# Fitting a helical minibinder to a bacterial ASCH domain

The site on this bacterial ASCH domain-containing protein poses a mixed chemical problem: largely hydrophobic helices adjoin polar, charged loops. A binder must cover the nonpolar surface without leaving buried polar groups unpaired. All structures and binding outcomes here come from computation, with no measurement to confirm them.

Target: MLTFNLKKEWFDKIKSGKKTHEYREVKEYWTDKFVKEFFNIDKKKKTYDFEIYKQGMIICLQNERGHYNRPKICFMNGMFPEEKRPRIYAKMKSITITNGLNTDLKIDKAVFDIEFELIKK

Starting binder: MSSEELNHEVFQLILDTFDAIDDLKDKEIKKKLREKGKKLLSDFIDSGLVNNYEKKAEFLEKLKEIYKEVKEALAAQ

Folding the sequences together gives this model.
Amino acid sequence: MLTFNLKKEWFDKIKSGKKTHEYREVKEYWTDKFVKEFFNIDKKKKTYDFEIYKQGMIICLQNERGHYNRPKICFMNGMFPEEKRPRIYAKMKSITITNGLNTDLKIDKAVFDIEFELIKK
Amino acid sequence: MSSEELNHEVFQLILDTFDAIDDLKDKEIKKKLREKGKKLLSDFIDSGLVNNYEKKAEFLEKLKEIYKEVKEALAAQ
């Protein structure tokens, strides 16, 4: 299950339905996490060639449906202590790699763009 | 084979191939095979066909050939 700890502002936008995409910079931490969660593949070596991971993600995840591992997403309100954090759950609709300038992150770098749909209670 | 299974196999083989290339001791062979592998990936991405099942299956077979070449080079050292 993918978990995201959010500032209250972003958590509230997701809860209200105003925000339907989540963004993370394409870096080792998020790439390794997604490779494990989507493909159940553990990294065999500690040396990291980020460009190879990025190209692999572009080939295998962009606009792709029907991943074996469709992880649930859990959004947490980081305003509260961990043991009391409100949680909302979603399912992933898609994941792509795009430029982060026109995203919530406002960075001129490659970002993961995760589209999600909240799970009804 | 489902699209999900194809994507898993492709991603696993990409990682395995480049990990194996990094184990090569001969600097010239390592450079040659790394460049060959990277070109295969970039050519497929640039093709705009990464979501096409048949083209991805063809890509997988081409990648298997590079992996075989790498394994043979490793066995020879």

Each mutant changes the 77-residue, three-helix binder and is compared with the incumbent, the best design so far.

## Mutant 1

F11L, L41Y and K56A touch all three helices. Phe11 lies against target Val35, Phe39, Gly56, Met57 and Cys60, Leu41 meets target Gln55 and Ile59, and Lys56 hydrogen-bonds to that isoleucine's backbone. The mutant is predicted to bind far worse. No reliable pose emerges, and any of the changes could be responsible.

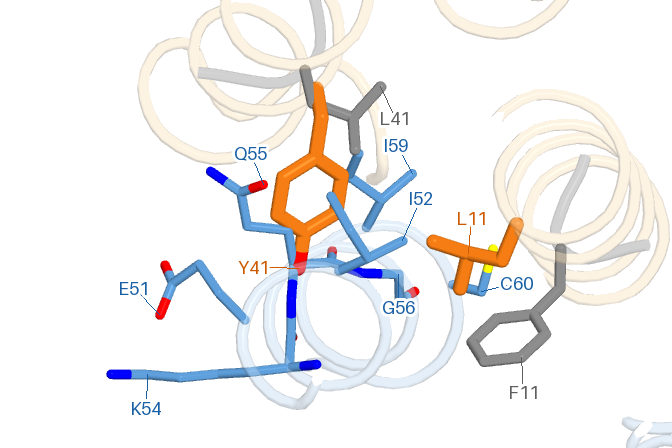
F11L and L41Y overlaid on the earlier pose near target Gln55, Gly56 and Ile59, with old side chains gray, new ones orange and target residues blue. Throughout, dashed lines are the polar contacts of just the one model drawn; the discussion ignores those that don't recur across predictions.

## Mutant 2

V10A shortens a contact with target Cys60, while K56L removes the amine bonded to target Ile59. This is a poorer predicted binder. Both replacements only graze those partners, and new loop contacts with target Asn63 and Glu64 apparently cannot compensate.

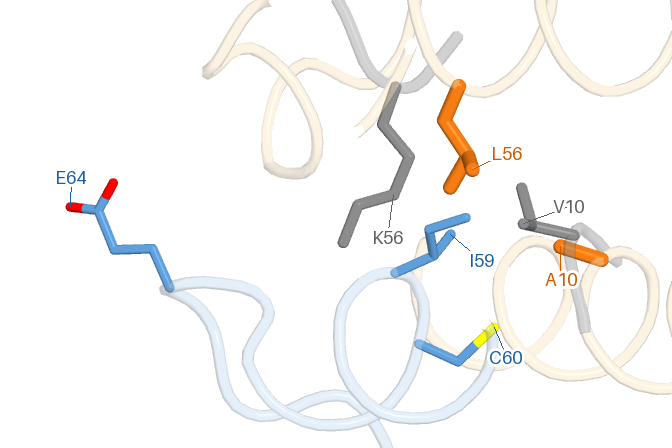
V10A and K56L near target Ile59, Cys60 and Glu64.

## Mutant 3

Q12H and L15V alter helix 1 residues resting on target Ile41 and Tyr53, respectively. The pair is computed to be favorable and becomes the incumbent. Both contacts survive, and His12 adds a hydrogen bond to the backbone of target Phe39. That bond may help, though neither change is isolated.

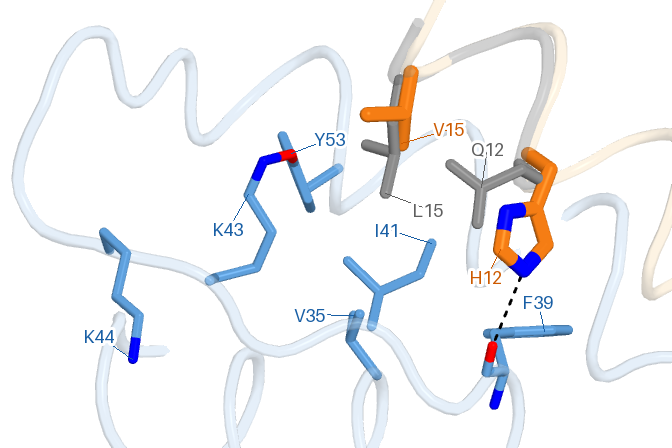
Q12H and L15V near target Phe39, Ile41 and Tyr53.

## Mutant 4

F11W enlarges the ring beside target Phe39 and Met57, and F59D puts a charge where helix 3 meets target Ile59. The result is a much poorer predicted binder, with no dependable pose. The indole may crowd its site, or aspartate may suit its nonpolar surroundings badly.

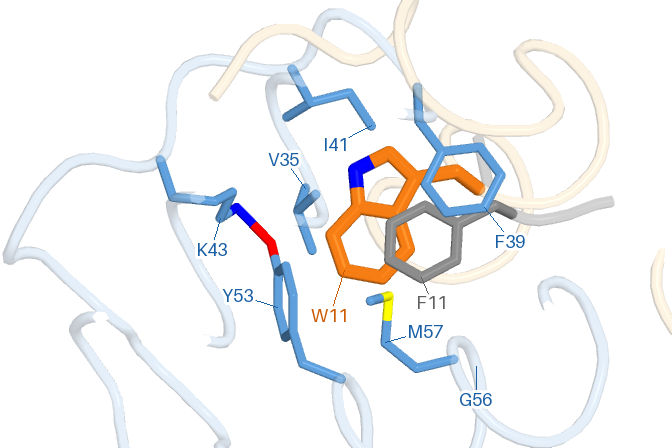
F11W overlaid on the earlier pose, among target Val35, Phe39 and Met57.

## Mutant 5

D22K and D23E replace helix 1 aspartates that lack steady target contacts. Predicted binding is about the same, so the incumbent stays. Lys22 reaches target Thr47, Glu23 finds no lasting partner, and binder Lys38 loses its salt bridge to target Asp49. This edge seems tolerant.

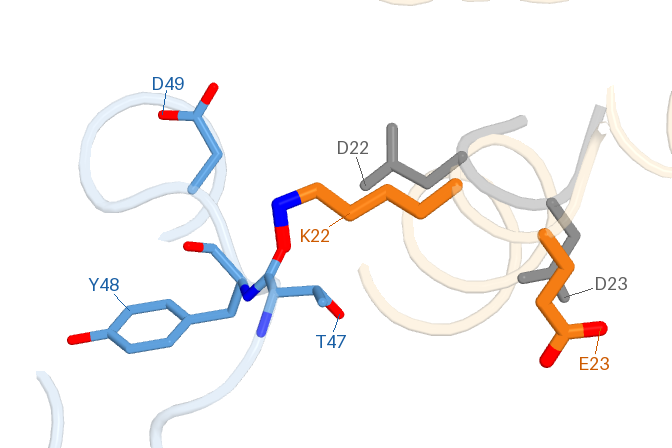
D22K and D23E near target Thr47 and Asp49.

## Mutant 6

N7P, F44M and N51G come together. Asn7 hydrogen-bonds to the backbone of target Cys60, Phe44 covers target Ile59, and the loop's Asn51 touches target Gln62. The combination is computed to be unfavorable. Met44 keeps its contact, but Pro7 and Gly51 only brush the target. Proline cannot donate the hydrogen bond and may distort helix 1.

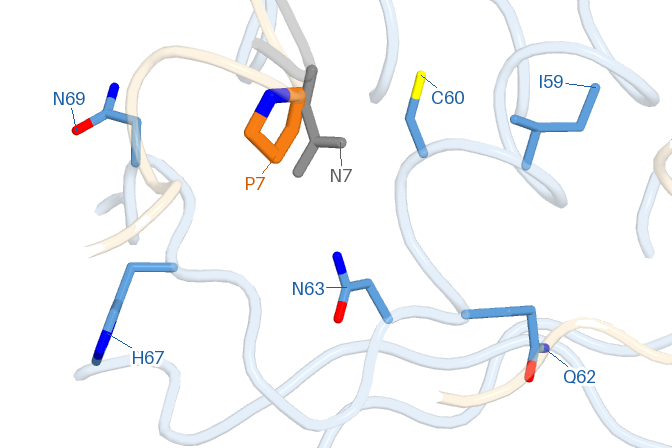
N7P near target Cys60 and His67.

## Mutant 7

In helix 2, R34L removes a salt bridge to target Asp49, and I45A trims a side chain touching target Gln55, Ile58 and Ile59. The pair is computed to be roughly neutral and is not kept. Leu34 has no steady partner and Ala45 loses only target Ile58, suggesting that both lost interactions are dispensable.

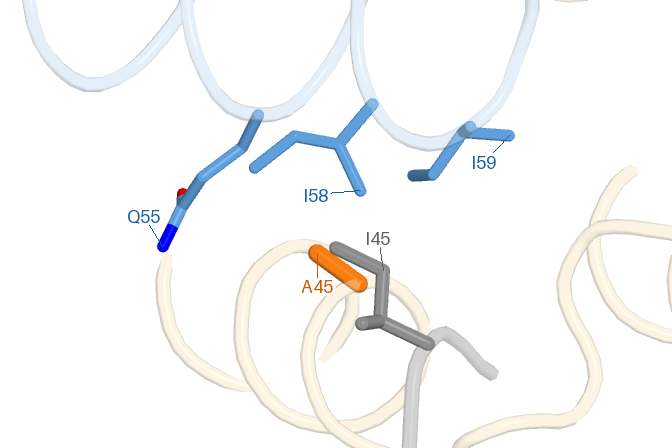
I45A beside target Gln55, Ile58 and Ile59.

## Mutant 8

The changes are S3R, L41M and N51G. Ser3 grazes target Asn63 and Arg65, Leu41 lies on target Ile52, Gln55 and Ile59, and Asn51 meets target Gln62. The mutant is predicted to bind better and takes over as incumbent. Met41 keeps leucine's partners, Gly51 touches only lightly, and binder Arg3 and Lys56 both gain salt bridges to target Glu64. Charge pairing plausibly contributes.

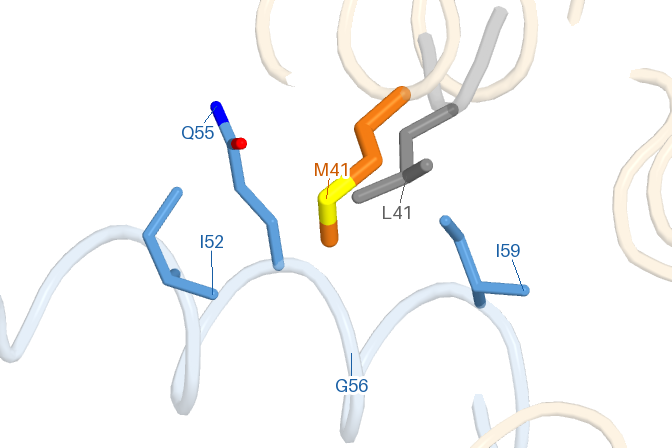
L41M against target Ile52, Gln55 and Ile59.

## Mutant 9

F11K, D19N and K56A replace the ring on the hydrophobic patch, an aspartate skimming target Lys45, and the lysine bonded to target Ile59 and Glu64. The mutant is predicted to bind much worse. Its pose is uncertain; burying Lys11's charge would probably be costly, as might losing Lys56.

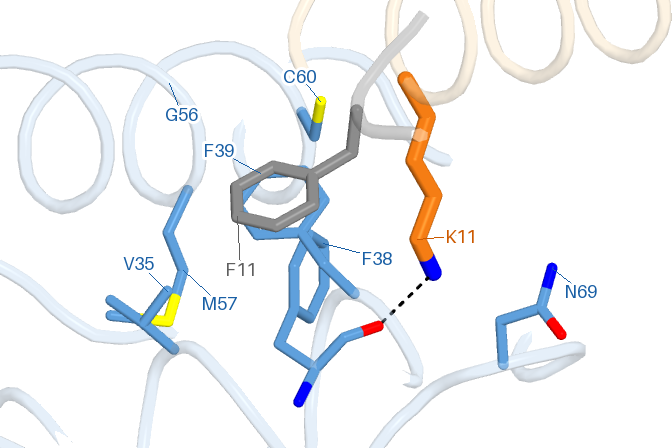
F11K among target Val35, Phe39 and Met57.

## Mutant 10

N7Y and H12I replace hydrogen-bond donors to the backbones of target Cys60 and Phe39, respectively. Predicted binding hardly moves, and the incumbent remains. Both bonds vanish, but Tyr7 lies on target Cys60 and Tyr68, and Ile12 on target Ile41. Nonpolar contact, and a new bond from binder Lys56 to target Cys60, may offset the losses.

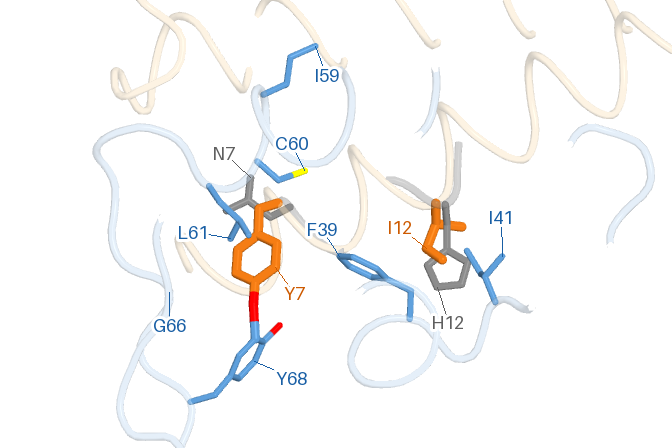
N7Y and H12I near target Ile41, Cys60 and Tyr68.

## Mutant 11

F11L and F59I swap rings for aliphatic groups, one beside target Phe39 and the other on target Ile59. The pair is computed to be strongly unfavorable. No credible pose remains, hinting that hydrophobicity without the right size and shape is insufficient.

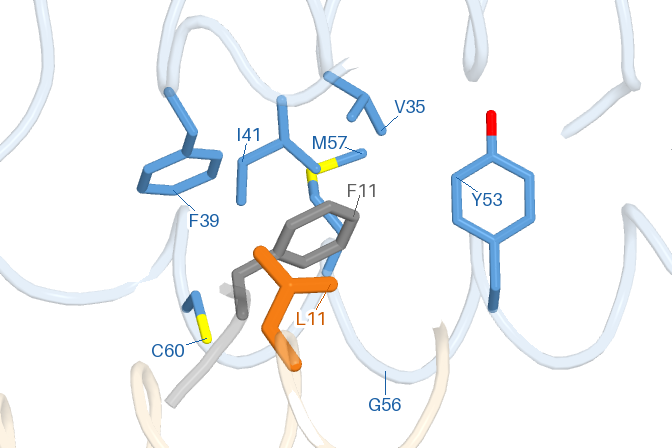
F11L among target Phe39, Met57 and Cys60.

## Mutant 12

R3E reverses the charge paired with target Glu64, while V10Q and F11T make neighbors of target Cys60 polar. This is a far poorer predicted binder. Its placement is unresolved, and both charge repulsion and lost hydrophobic cover are plausible causes.

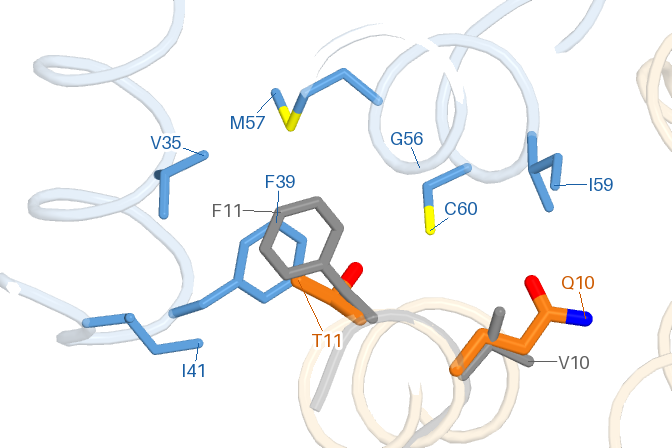
V10Q and F11T overlaid on the earlier pose, near target Phe39 and Cys60.

## Mutant 13

F11V shrinks the residue on the hydrophobic patch, and M41Y enlarges the one against target Ile52, Gln55 and Ile59. The mutant is predicted to bind far worse, without a trustworthy pose. Valine may leave a cavity, and tyrosine may crowd its neighbors.

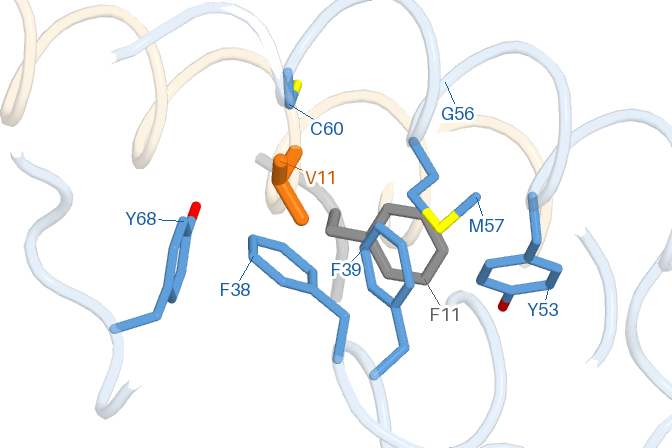
F11V near target Phe39, Gly56 and Met57.

## Mutant 14

D16N, K38F and K56L each remove a charge. Asp16 has no steady partner, Lys38 meets target Asp49 and Ile52, and Lys56 bonds to target Ile59 and Glu64. The set is computed to be unfavorable. Asn16 stays unengaged, Phe38 rests on target Glu51 and Ile52, and Leu56 scarcely reaches the target. As in mutant 2, losing Lys56 is a likely cost.

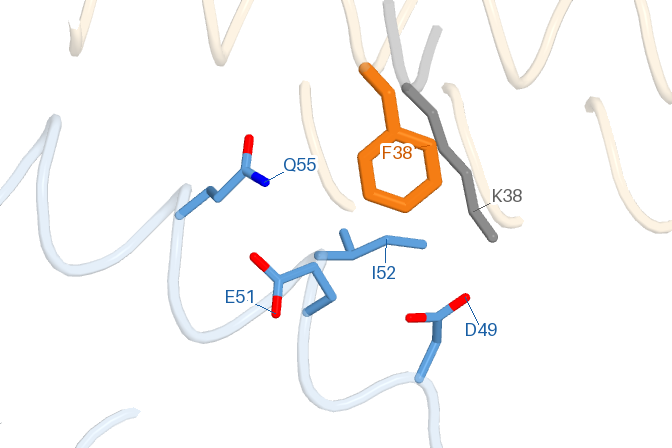
K38F near target Asp49, Glu51 and Ile52.

## Mutant 15

I14T and F18I alter helix 1, where Ile14 skims target Ile52, Gly56 and Ile59, and Phe18 covers target Ile52. The mutant is a much poorer predicted binder. Thr14 now meets target Gly56 and Cys60, and Ile18 target Ile52 and Tyr53, but binder Arg3 loses its salt bridge. The local contacts do not explain the drop; the smaller residues may loosen the helical bundle.

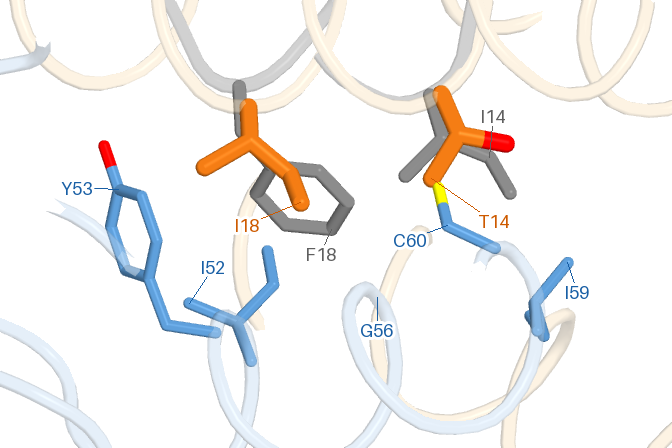
I14T and F18I near target Ile52, Tyr53 and Gly56, with the old binder overlaid on the new pose.

## Mutant 16

F11M makes the side chain on the hydrophobic patch flexible, and V15L restores leucine beside target Ile41 and Tyr53. The mutant is predicted to bind worse. Leu15 keeps both partners, while Met11 holds a pose but loses target Val35 and Ile41. Methionine seems to fill only part of the ring's space.

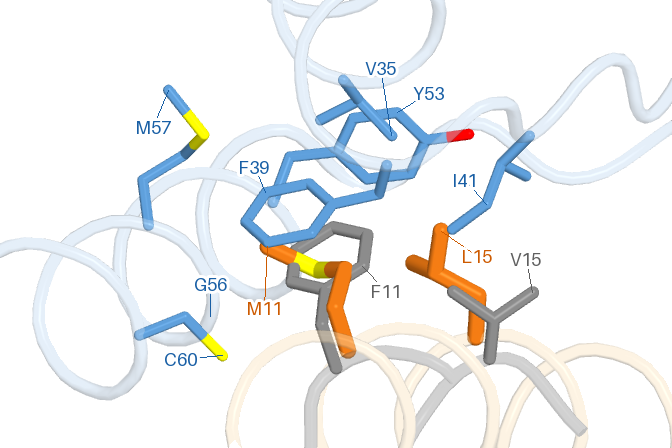
F11M and V15L near target Val35, Ile41 and Tyr53.

## Mutant 17

R34H replaces the arginine paired with target Asp49, and V50P a loop valine touching target Ile59 and Gln62. This is a better predicted binder and the new incumbent. His34 has no steady contact, Pro50 stays on target Ile59, and binder Lys38 also lets go of target Asp49. Proline may stiffen the loop, helping binder Lys56 make its added hydrogen bond to the backbone of target Cys60.

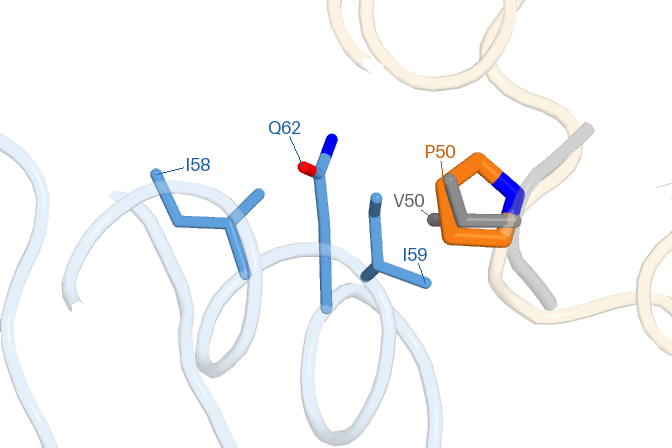
V50P near target Ile59 and Gln62.

## Mutant 18

E4R and K56H come together. Glu4 meets target Tyr68 and the His67 backbone, while Lys56 bonds to target Ile59, Cys60 and Glu64. The pair is computed to be highly unfavorable. Arg4 keeps its neighbors but loses its hydrogen bond, His56 retains only the bond to target Ile59, and both salt bridges to target Glu64 disappear. Histidine probably lacks the necessary reach and charge.

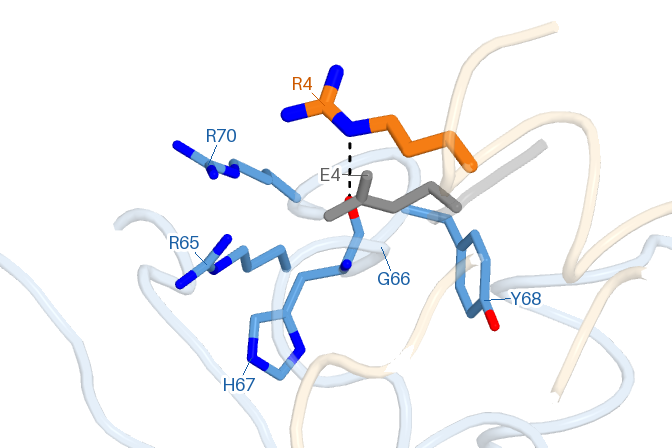
E4R near target His67, Tyr68 and Arg70.

## What the predictions favor

Mutant 17 is the best design overall, carrying S3R, Q12H, L15V, R34H, L41M, V50P and N51G. It is predicted to bind far better than the start, with a confidently modelled interface.

Final binder: MSREELNHEVFHLIVDTFDAIDDLKDKEIKKKLHEKGKKLMSDFIDSGLPGNYEKKAEFLEKLKEIYKEVKEALAAQ

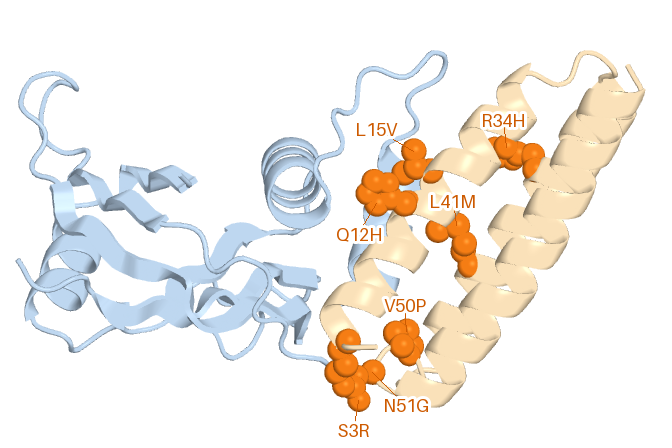
The final complex, with the target pale blue, the binder pale orange and side chains that differ from the start as orange spheres.

The predictions favor phenylalanine at binder position 11, on the patch around target Val35, Phe39, Met57 and Cys60. Every mutant replacing it fares worse, although each carries other changes too. Nonpolar binder residues extend the cover: Val15 on target Ile41 and Tyr53, Phe18 on target Ile52, and Met41, Phe44, Pro50 and Phe59 around target Ile59.

At the polar rim, they favor long, positive side chains near target Glu64: binder Arg3 and especially Lys56, which also bonds to the target backbone. Binder positions 7 and 12 appear to accept either hydrogen-bond donors or nonpolar packing, and salt bridges to target Asp49 look optional.

The modelled outcomes argue against replacing binder Phe11 or Lys56, shrinking Ile14 and Phe18 together, or placing proline in helix 1.